# Mutating an antibody Fv against Immunity protein 7

The starting design is an antibody Fv whose heavy-chain and light-chain loops rest on helices, strands and loops of its target, Immunity protein 7. All structures and outcomes described here are model predictions, and none comes from experiment.

Target sequence: MFEYHGWITVRETAEDDDDDARLQEIVDGIAARIRELDSPYLLDLRWMNGEAFIHLGGFRNHHDPKIPAFFREVGQRAPGSYGLLHLWDDEDPGRENEFRVLRLVRGRVAEDTETLLSPCIPVLEDPFTPSA

Starting design: VH: EVQLVQSGAEVKKPGASVKVSCKASGYTISWYFTHWVRQAPGQGLEWIGGIIPVAGRIVYRRKFQGRVTMTADTSTSTVYMELSSLRSEDTAVYYCARILPGSDDEVWGQGTLVTVSS VL: DVQVTQSPSSLSASVGDRVTITCRSSQSDEESKFYNPRSWYLHKPGKAPQLLIYEAKYRASGVPDRFSGSGSGTDFTLTISSLQPEDFATYYCMQEYDDILTFGQGTKVEIK

Predicted complex (target, then binder):
């Protein structure tokens, strides 16, 4: 199983910059890439309150390398962008019950471990705590 | 069909400059890194630099910094690489390529032989 | 600067042999396991390089399944499970970091 959840705030530069025409060109290009990917799951780019945002999510049988690749592609085209992409792949040895987090900052992607939640919330594994 | 077509072979003298063109068809060059890679006789592949026009980003290998200039003309769908102060060791086949390292969506030009001889 | 060391520099093998080529990078892949910017290329004289493996382990379209990639941390490998006559070529690894591409020095595979 392969599960993912993510968001990106699209920015043309990490610096204070007023070039709205460049940002619109970037957003148009991302929209074309989204159409090419033709994902059967959530992959949405829209303007909200004057800012451009991408939201994505899906649940598939097997890992899809196009998903993390798209996340990085946004950073290359919009080097001021930032976001997070949570990924779970139960076929990843040693990480079968672990979200990995891709962190996009200034066009660069780094991988971290999600420490707050696991994909299989272990209700059955939680310690029993008598009611106070 | 996605294609990269490069300009023809060139013969240059030491100290001159060469400007190689790379014309794209079937896609918009603004959205993609175009990289330049060369191979000198008996040598391996050597990355020179890359340009992604929509981001306004150009990256050069440190070895070539100060001798290489990469430009793009989106109206003609053409990327250029100019190498100055040529030496005999710059004799090589020069490739342009659309490379996305996290993807198999890449394409290479046919290569341009640049010969530097007195 | 990322450095990539490829070994061996050359090898001779017979058709049907298993061949393994290794690269070591000065940059670990700890930053992104799901996004691993490591690739393998095949290069023949007079032709452009051909992508074989991307993201360390995925075969490019049209690449036969005898080619496989693996590795993590600083080391990554290309394996050809049963060498064929058309596999005579020079192989290069490549790692991307911060939009800079670094190729290994190459491995020439000669078929006896």

Residues are numbered sequentially along each chain. Heavy-chain W31 and V54 lie against the target helix bearing E25 and I26, while heavy-chain F33, I52, A55 and L100 cover the target's E73, Q76, R77 and P79. Light-chain F34 sits among target residues that include P68, L87 and L102. The acidic light-chain residues E96 and D99 form salt bridges with target R72, and light-chain D98 pairs with target R108.

Each mutant is made from, and compared with, the best design so far, called the baseline.

## Light-chain K33D

Light-chain K33D likely leaves complex formation about as favorable as before. In CDR-L1, the lysine forms a salt bridge with target D92 and a backbone hydrogen bond with target E111. Aspartate keeps neither and only grazes target V109 and A110.

The pose also shifts: light-chain F34 leaves target H63, P68 and L87 and meets R108, and light-chain Y35 gains a main-chain hydrogen bond with target V109. These gains may offset the losses. The baseline keeps its lysine.

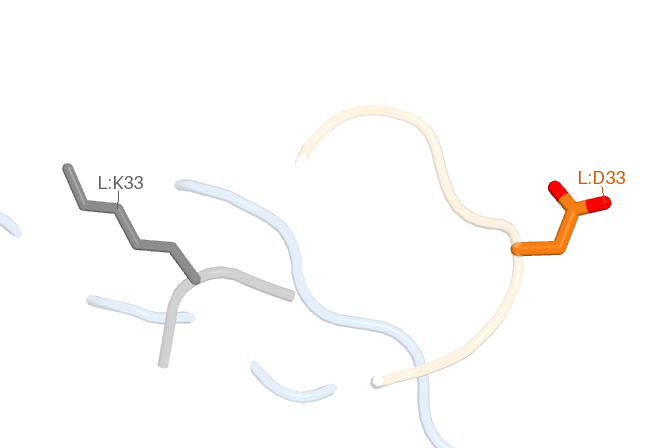
Light-chain K33D is shown with the old binder laid onto the new pose, the old side chain gray and the new one orange; target residues, blue in these close-ups, are too distant to appear here. Dashes in these pictures mark polar contacts in a single prediction; some don't hold up in repeat predictions, and the text doesn't count them.

## Heavy-chain I29V

Introducing heavy-chain I29V increases the binder's predicted affinity for the target. Neither isoleucine nor valine makes a lasting target contact at this CDR-H1 position, so the contacts do not explain the gain. Valine keeps the branched, hydrophobic character with one carbon fewer, and it may let the loop settle differently. The mutant becomes the baseline.

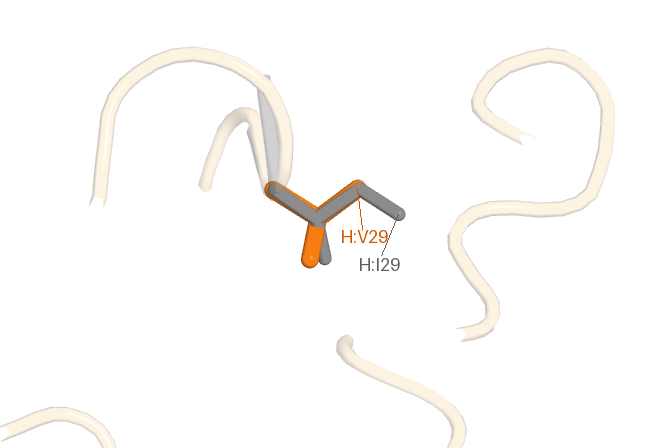
Heavy-chain I29V is shown, with no target residue near enough to draw.

## Heavy-chain W31V

Against the target, heavy-chain W31V is modelled as essentially no change from the baseline. The CDR-H1 tryptophan spreads over target I26, G29, I30 and R77. Valine rests only against G29, but the backbone hydrogen bond to R77 survives.

Elsewhere, heavy-chain Y32 gains a hydrogen bond to target E36, and heavy-chain I52 reaches target Q76. The large ring seems dispensable, perhaps because the backbone bond remains and neighbors compensate. The mutation is not carried forward.

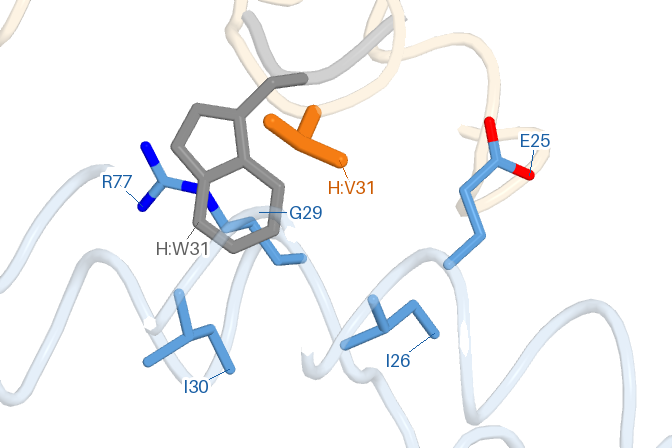
Heavy-chain W31V is shown with target E25, I26, G29, I30 and R77.

## Heavy-chain Y32W

Heavy-chain Y32W is expected to have little effect on complex formation. The tyrosine, also in CDR-H1, only brushes target R77, whereas tryptophan lies against target R33 and E73. The larger ring finds more surface, but covering flexible, charged side chains may bring little net benefit. Tyrosine stays in the baseline.

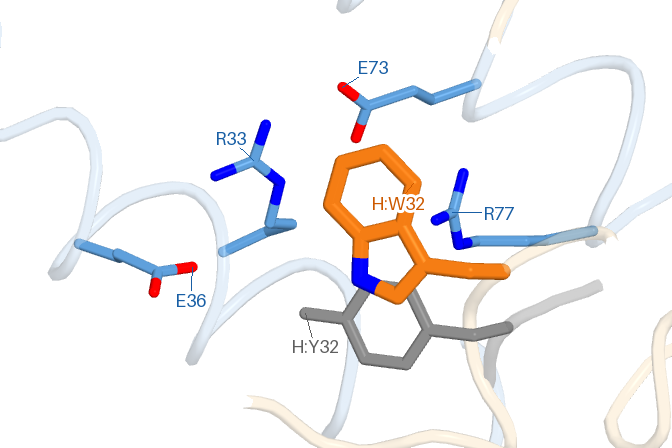
Heavy-chain Y32W is shown with target R33, E36, E73 and R77.

## Light-chain Y35M

Introducing light-chain Y35M raises the computed affinity for the target. In the baseline, this CDR-L1 tyrosine leans on target R72 and hydrogen-bonds to it. Methionine gives up that bond but touches both R72 and the hydrophobic V109 on a target strand. A flexible, unbranched side chain may fit this space more easily than a rigid ring.

Distant contacts change as well and could contribute. Heavy-chain P53 gains a backbone hydrogen bond with target R22, heavy-chain I52 meets target Q76, and heavy-chain W31 trades target I30 for D28. The mutation joins heavy-chain I29V in the baseline.

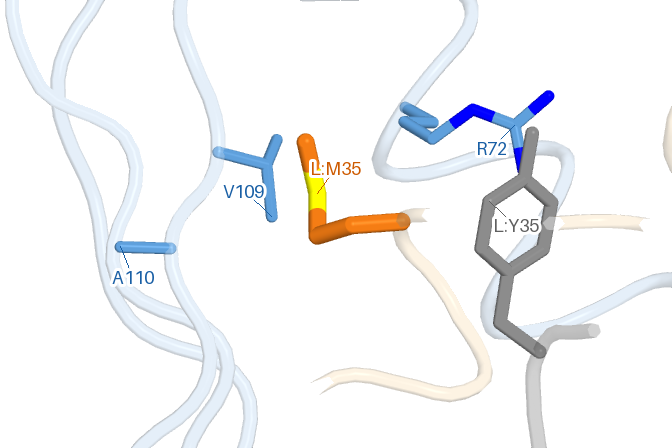
Light-chain Y35M is shown with target R72, V109 and A110, the old binder laid onto the new pose.

## Light-chain Y97W

Light-chain Y97W is a predicted regression from the baseline. The CDR-L3 tyrosine has no persistent target contact, and tryptophan merely skims target R108.

The larger changes appear in CDR-L1. Light-chain K33 loses its salt bridge with target D92, and light-chain E30 loses its backbone hydrogen bond to target R95, although the loop gains contacts with target R108, A110 and E111. The added bulk may disturb the neighboring loop while offering little itself. The mutation is dropped.

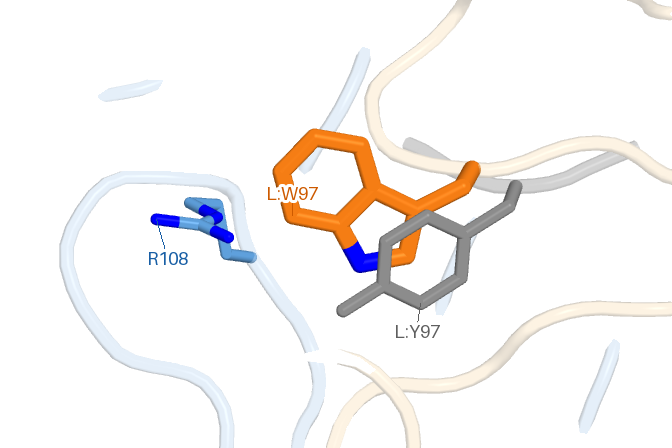
Light-chain Y97W is shown with target R108.

## Light-chain D99T

Light-chain D99T likely leaves complex formation largely unaffected. In the current baseline, this CDR-L3 aspartate hydrogen-bonds to target Q76 and forms a salt bridge with target R108. Threonine holds on to neither. Polar groups must shed water to pair up, and that cost may cancel most of what these interactions provide. The baseline retains aspartate.

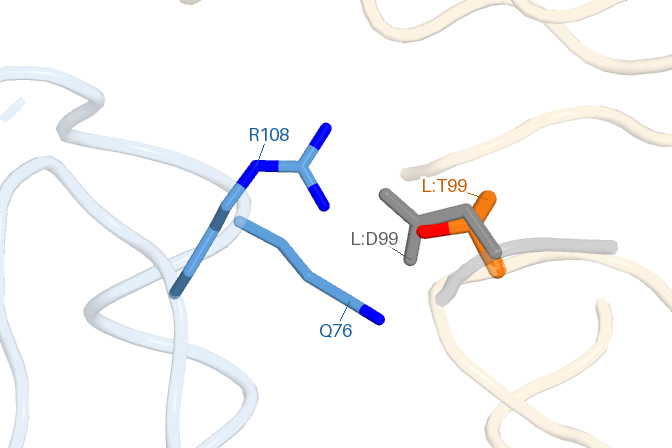
Light-chain D99T is shown with target Q76 and R108.

## Light-chain E96D

Introducing light-chain E96D increases the modelled affinity for the target. Both glutamate and aspartate form a salt bridge from CDR-L3 to target R72, so the charge pairing persists on a side chain one methylene shorter.

Heavy-chain P101 now rests against target R72 and Q76, while light-chain D99 loses its salt bridge with target R108. One plausible reading is that the shorter acid holds R72 where CDR-H3 can also reach it. The mutation is added to the baseline.

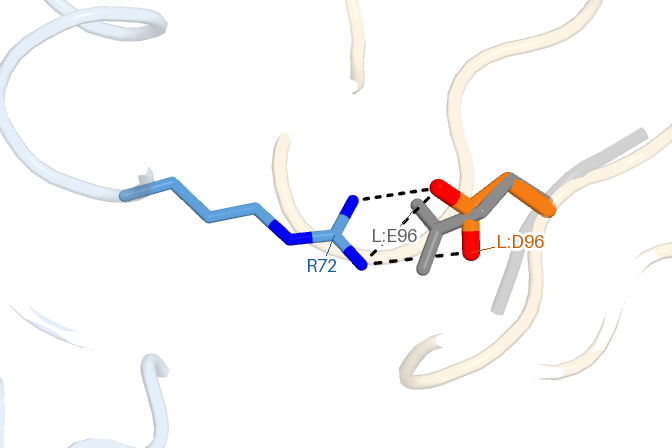
Light-chain E96D is shown with target R72.

## Heavy-chain R57D

Against the target, heavy-chain R57D is computed to be a large regression from the baseline. The CDR-H2 arginine sits near target R108, so reversing its charge could in principle turn repulsion into attraction. The much shorter aspartate, however, finds no steady partner on the target.

Meanwhile, heavy-chain S30 loses its hydrogen bond to target E25, and heavy-chain W31 moves from target D28 and A32 toward E25 and R77. The arginine may help organize the heavy-chain loops, although these shifts do not clearly account for so large a loss. Arginine is kept.

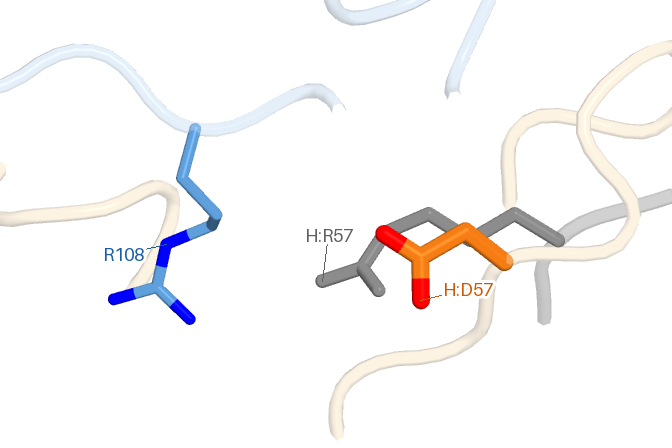
Heavy-chain R57D is shown with target R108.

## Light-chain F34H

Light-chain F34H is predicted to make little difference to complex formation. The CDR-L1 phenylalanine nestles among target H63, P68, L87, L102 and E111. The more polar histidine lies only against target A110, and light-chain E31 loses its salt bridges with target R95 and R100.

In return, light-chain M35 reaches target P68, and light-chain K33 gains a main-chain hydrogen bond with target E111. The loop may have more than one workable arrangement. The baseline is unchanged.

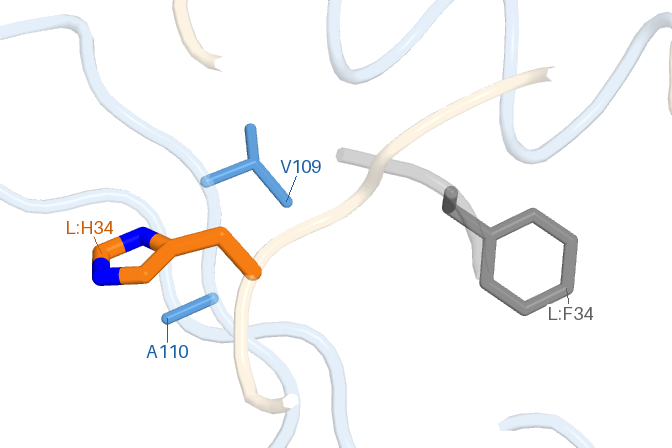
Light-chain F34H is shown with target V109 and A110, the old binder laid onto the new pose.

## Heavy-chain P101E

Introducing heavy-chain P101E leaves the predicted affinity about the same. The CDR-H3 proline touches target R72 and Q76. Glutamate touches target A69 and R72 and adds a salt bridge with the latter. Because that arginine already pairs with light-chain D96, a further acid may add little, and removing proline may loosen the loop. Proline remains in the baseline.

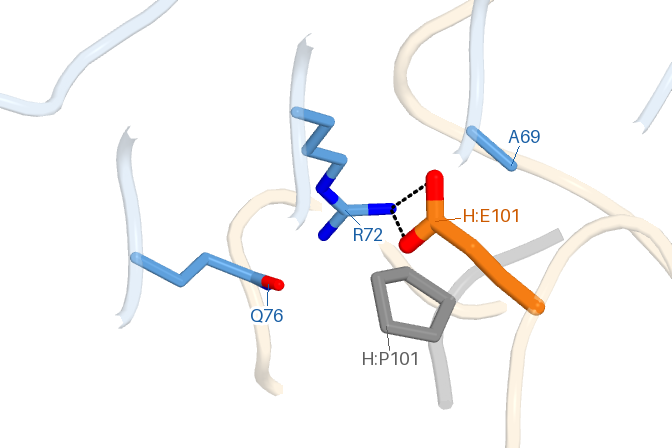
Heavy-chain P101E is shown with target A69, R72 and Q76.

## Heavy-chain V54L

Heavy-chain V54L is modelled as a step back from the baseline. In CDR-H2, valine fits against target E25, I26 and R77 and makes a backbone hydrogen bond with target R22. Leucine keeps all of these except the contact with R77.

Heavy-chain I52 also loses its contact with target R77, and heavy-chain S30 no longer hydrogen-bonds to target E25. The longer side chain seems to fit less snugly where the target helices meet. Valine is retained.

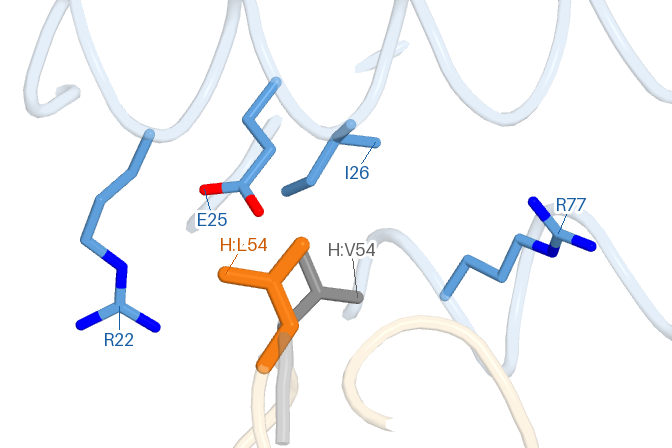
Heavy-chain V54L is shown with target R22, E25, I26 and R77.

## Light-chain M35E

Light-chain M35E likely neither favors nor disfavors complex formation appreciably. Glutamate preserves methionine's backbone hydrogen bond to target R72 and its contact with target V109, and it also reaches A110.

Since a charged residue does about as well here, the earlier gain over tyrosine probably owes more to a slender, flexible shape than to hydrophobicity. The baseline keeps methionine.

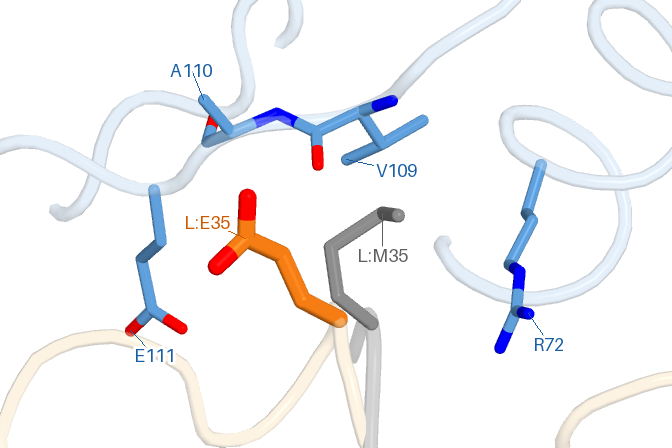
Light-chain M35E is shown with target R72, V109, A110 and E111.

## Heavy-chain A55W

Introducing heavy-chain A55W sharply decreases the expected affinity for the target. The CDR-H2 alanine tucks against target R77 and P79. With tryptophan, the binder cannot be placed reliably on the target, so no new contacts can be described. The simplest inference is that a space suited to a methyl group cannot hold an indole ring. The mutation is discarded.

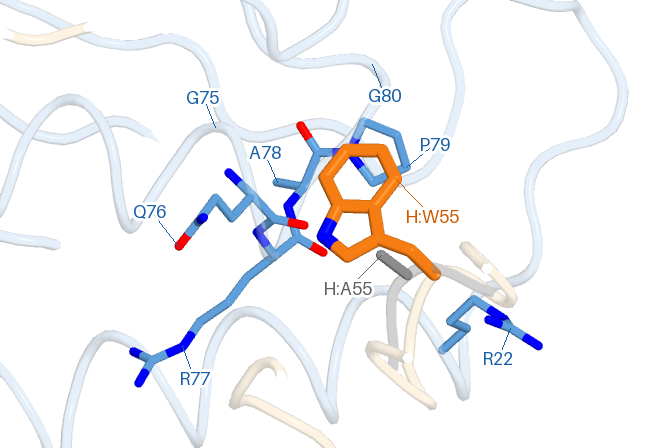
Heavy-chain A55W is shown laid onto the earlier design's pose, with target R22 and G75 through G80.

## Light-chain F34K

Against the target, light-chain F34K is predicted to be roughly level with the baseline. Lysine keeps only the contact with target E111, giving up those that phenylalanine makes with H63, P68, L87 and L102.

As with histidine, light-chain M35 moves against target P68, and light-chain E31 loses its salt bridges with target R95 and R100. Both mutants suggest that CDR-L1 can adapt to losing the phenyl ring, although the contacts do not fully explain why it costs so little. Phenylalanine stays.

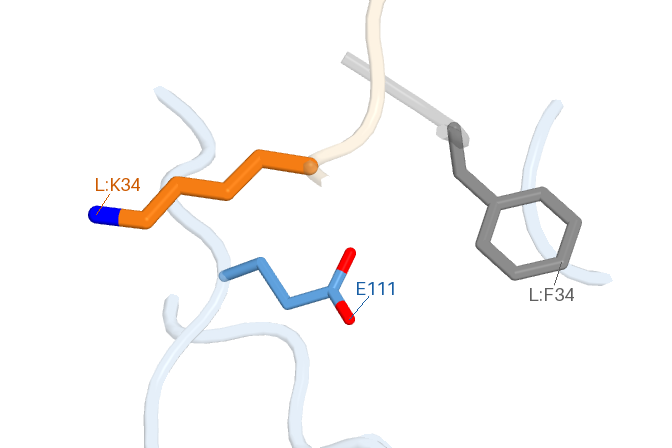
Light-chain F34K is shown with target E111, the old binder laid onto the new pose.

## Heavy-chain I29V + light-chain Y35M + light-chain E96D

The best design overall combines these three mutations and is predicted to be a large improvement on the starting design, with a confidently modelled interface.

Final design: VH: EVQLVQSGAEVKKPGASVKVSCKASGYTVSWYFTHWVRQAPGQGLEWIGGIIPVAGRIVYRRKFQGRVTMTADTSTSTVYMELSSLRSEDTAVYYCARILPGSDDEVWGQGTLVTVSS VL: DVQVTQSPSSLSASVGDRVTITCRSSQSDEESKFMNPRSWYLHKPGKAPQLLIYEAKYRASGVPDRFSGSGSGTDFTLTISSLQPEDFATYYCMQDYDDILTFGQGTKVEIK

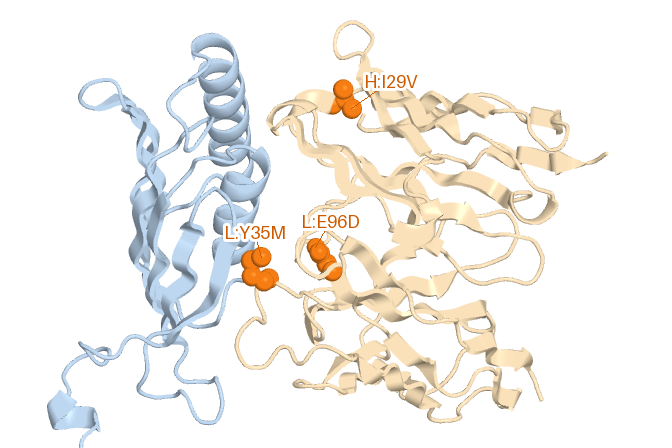
The whole final complex is shown with the target pale blue, the binder pale orange, and the side chains that differ from the start as orange spheres.

## What this target wants from a binder

The predictions favor compact side chains in CDR-H2, with valine at heavy-chain 54 against target E25, I26 and R77, and alanine at heavy-chain 55 against target R77 and P79. They also prefer arginine to aspartate at heavy-chain 57, despite nearby target R108, and valine to isoleucine at heavy-chain 29, away from the contact surface.

Around target R72, they favor a short acid at light-chain 96 and a flexible, unbranched side chain at light-chain 35 that also reaches target V109. Heavy-chain W31 and light-chain F34 cover broad patches of the target, yet each tolerates the replacements tried, and new contacts from heavy-chain 32 or 101 bring no clear gain. The changes the predictions advise against are added bulk at heavy-chain 54 or light-chain 97 and, above all, a large ring at heavy-chain 55 or an aspartate at heavy-chain 57.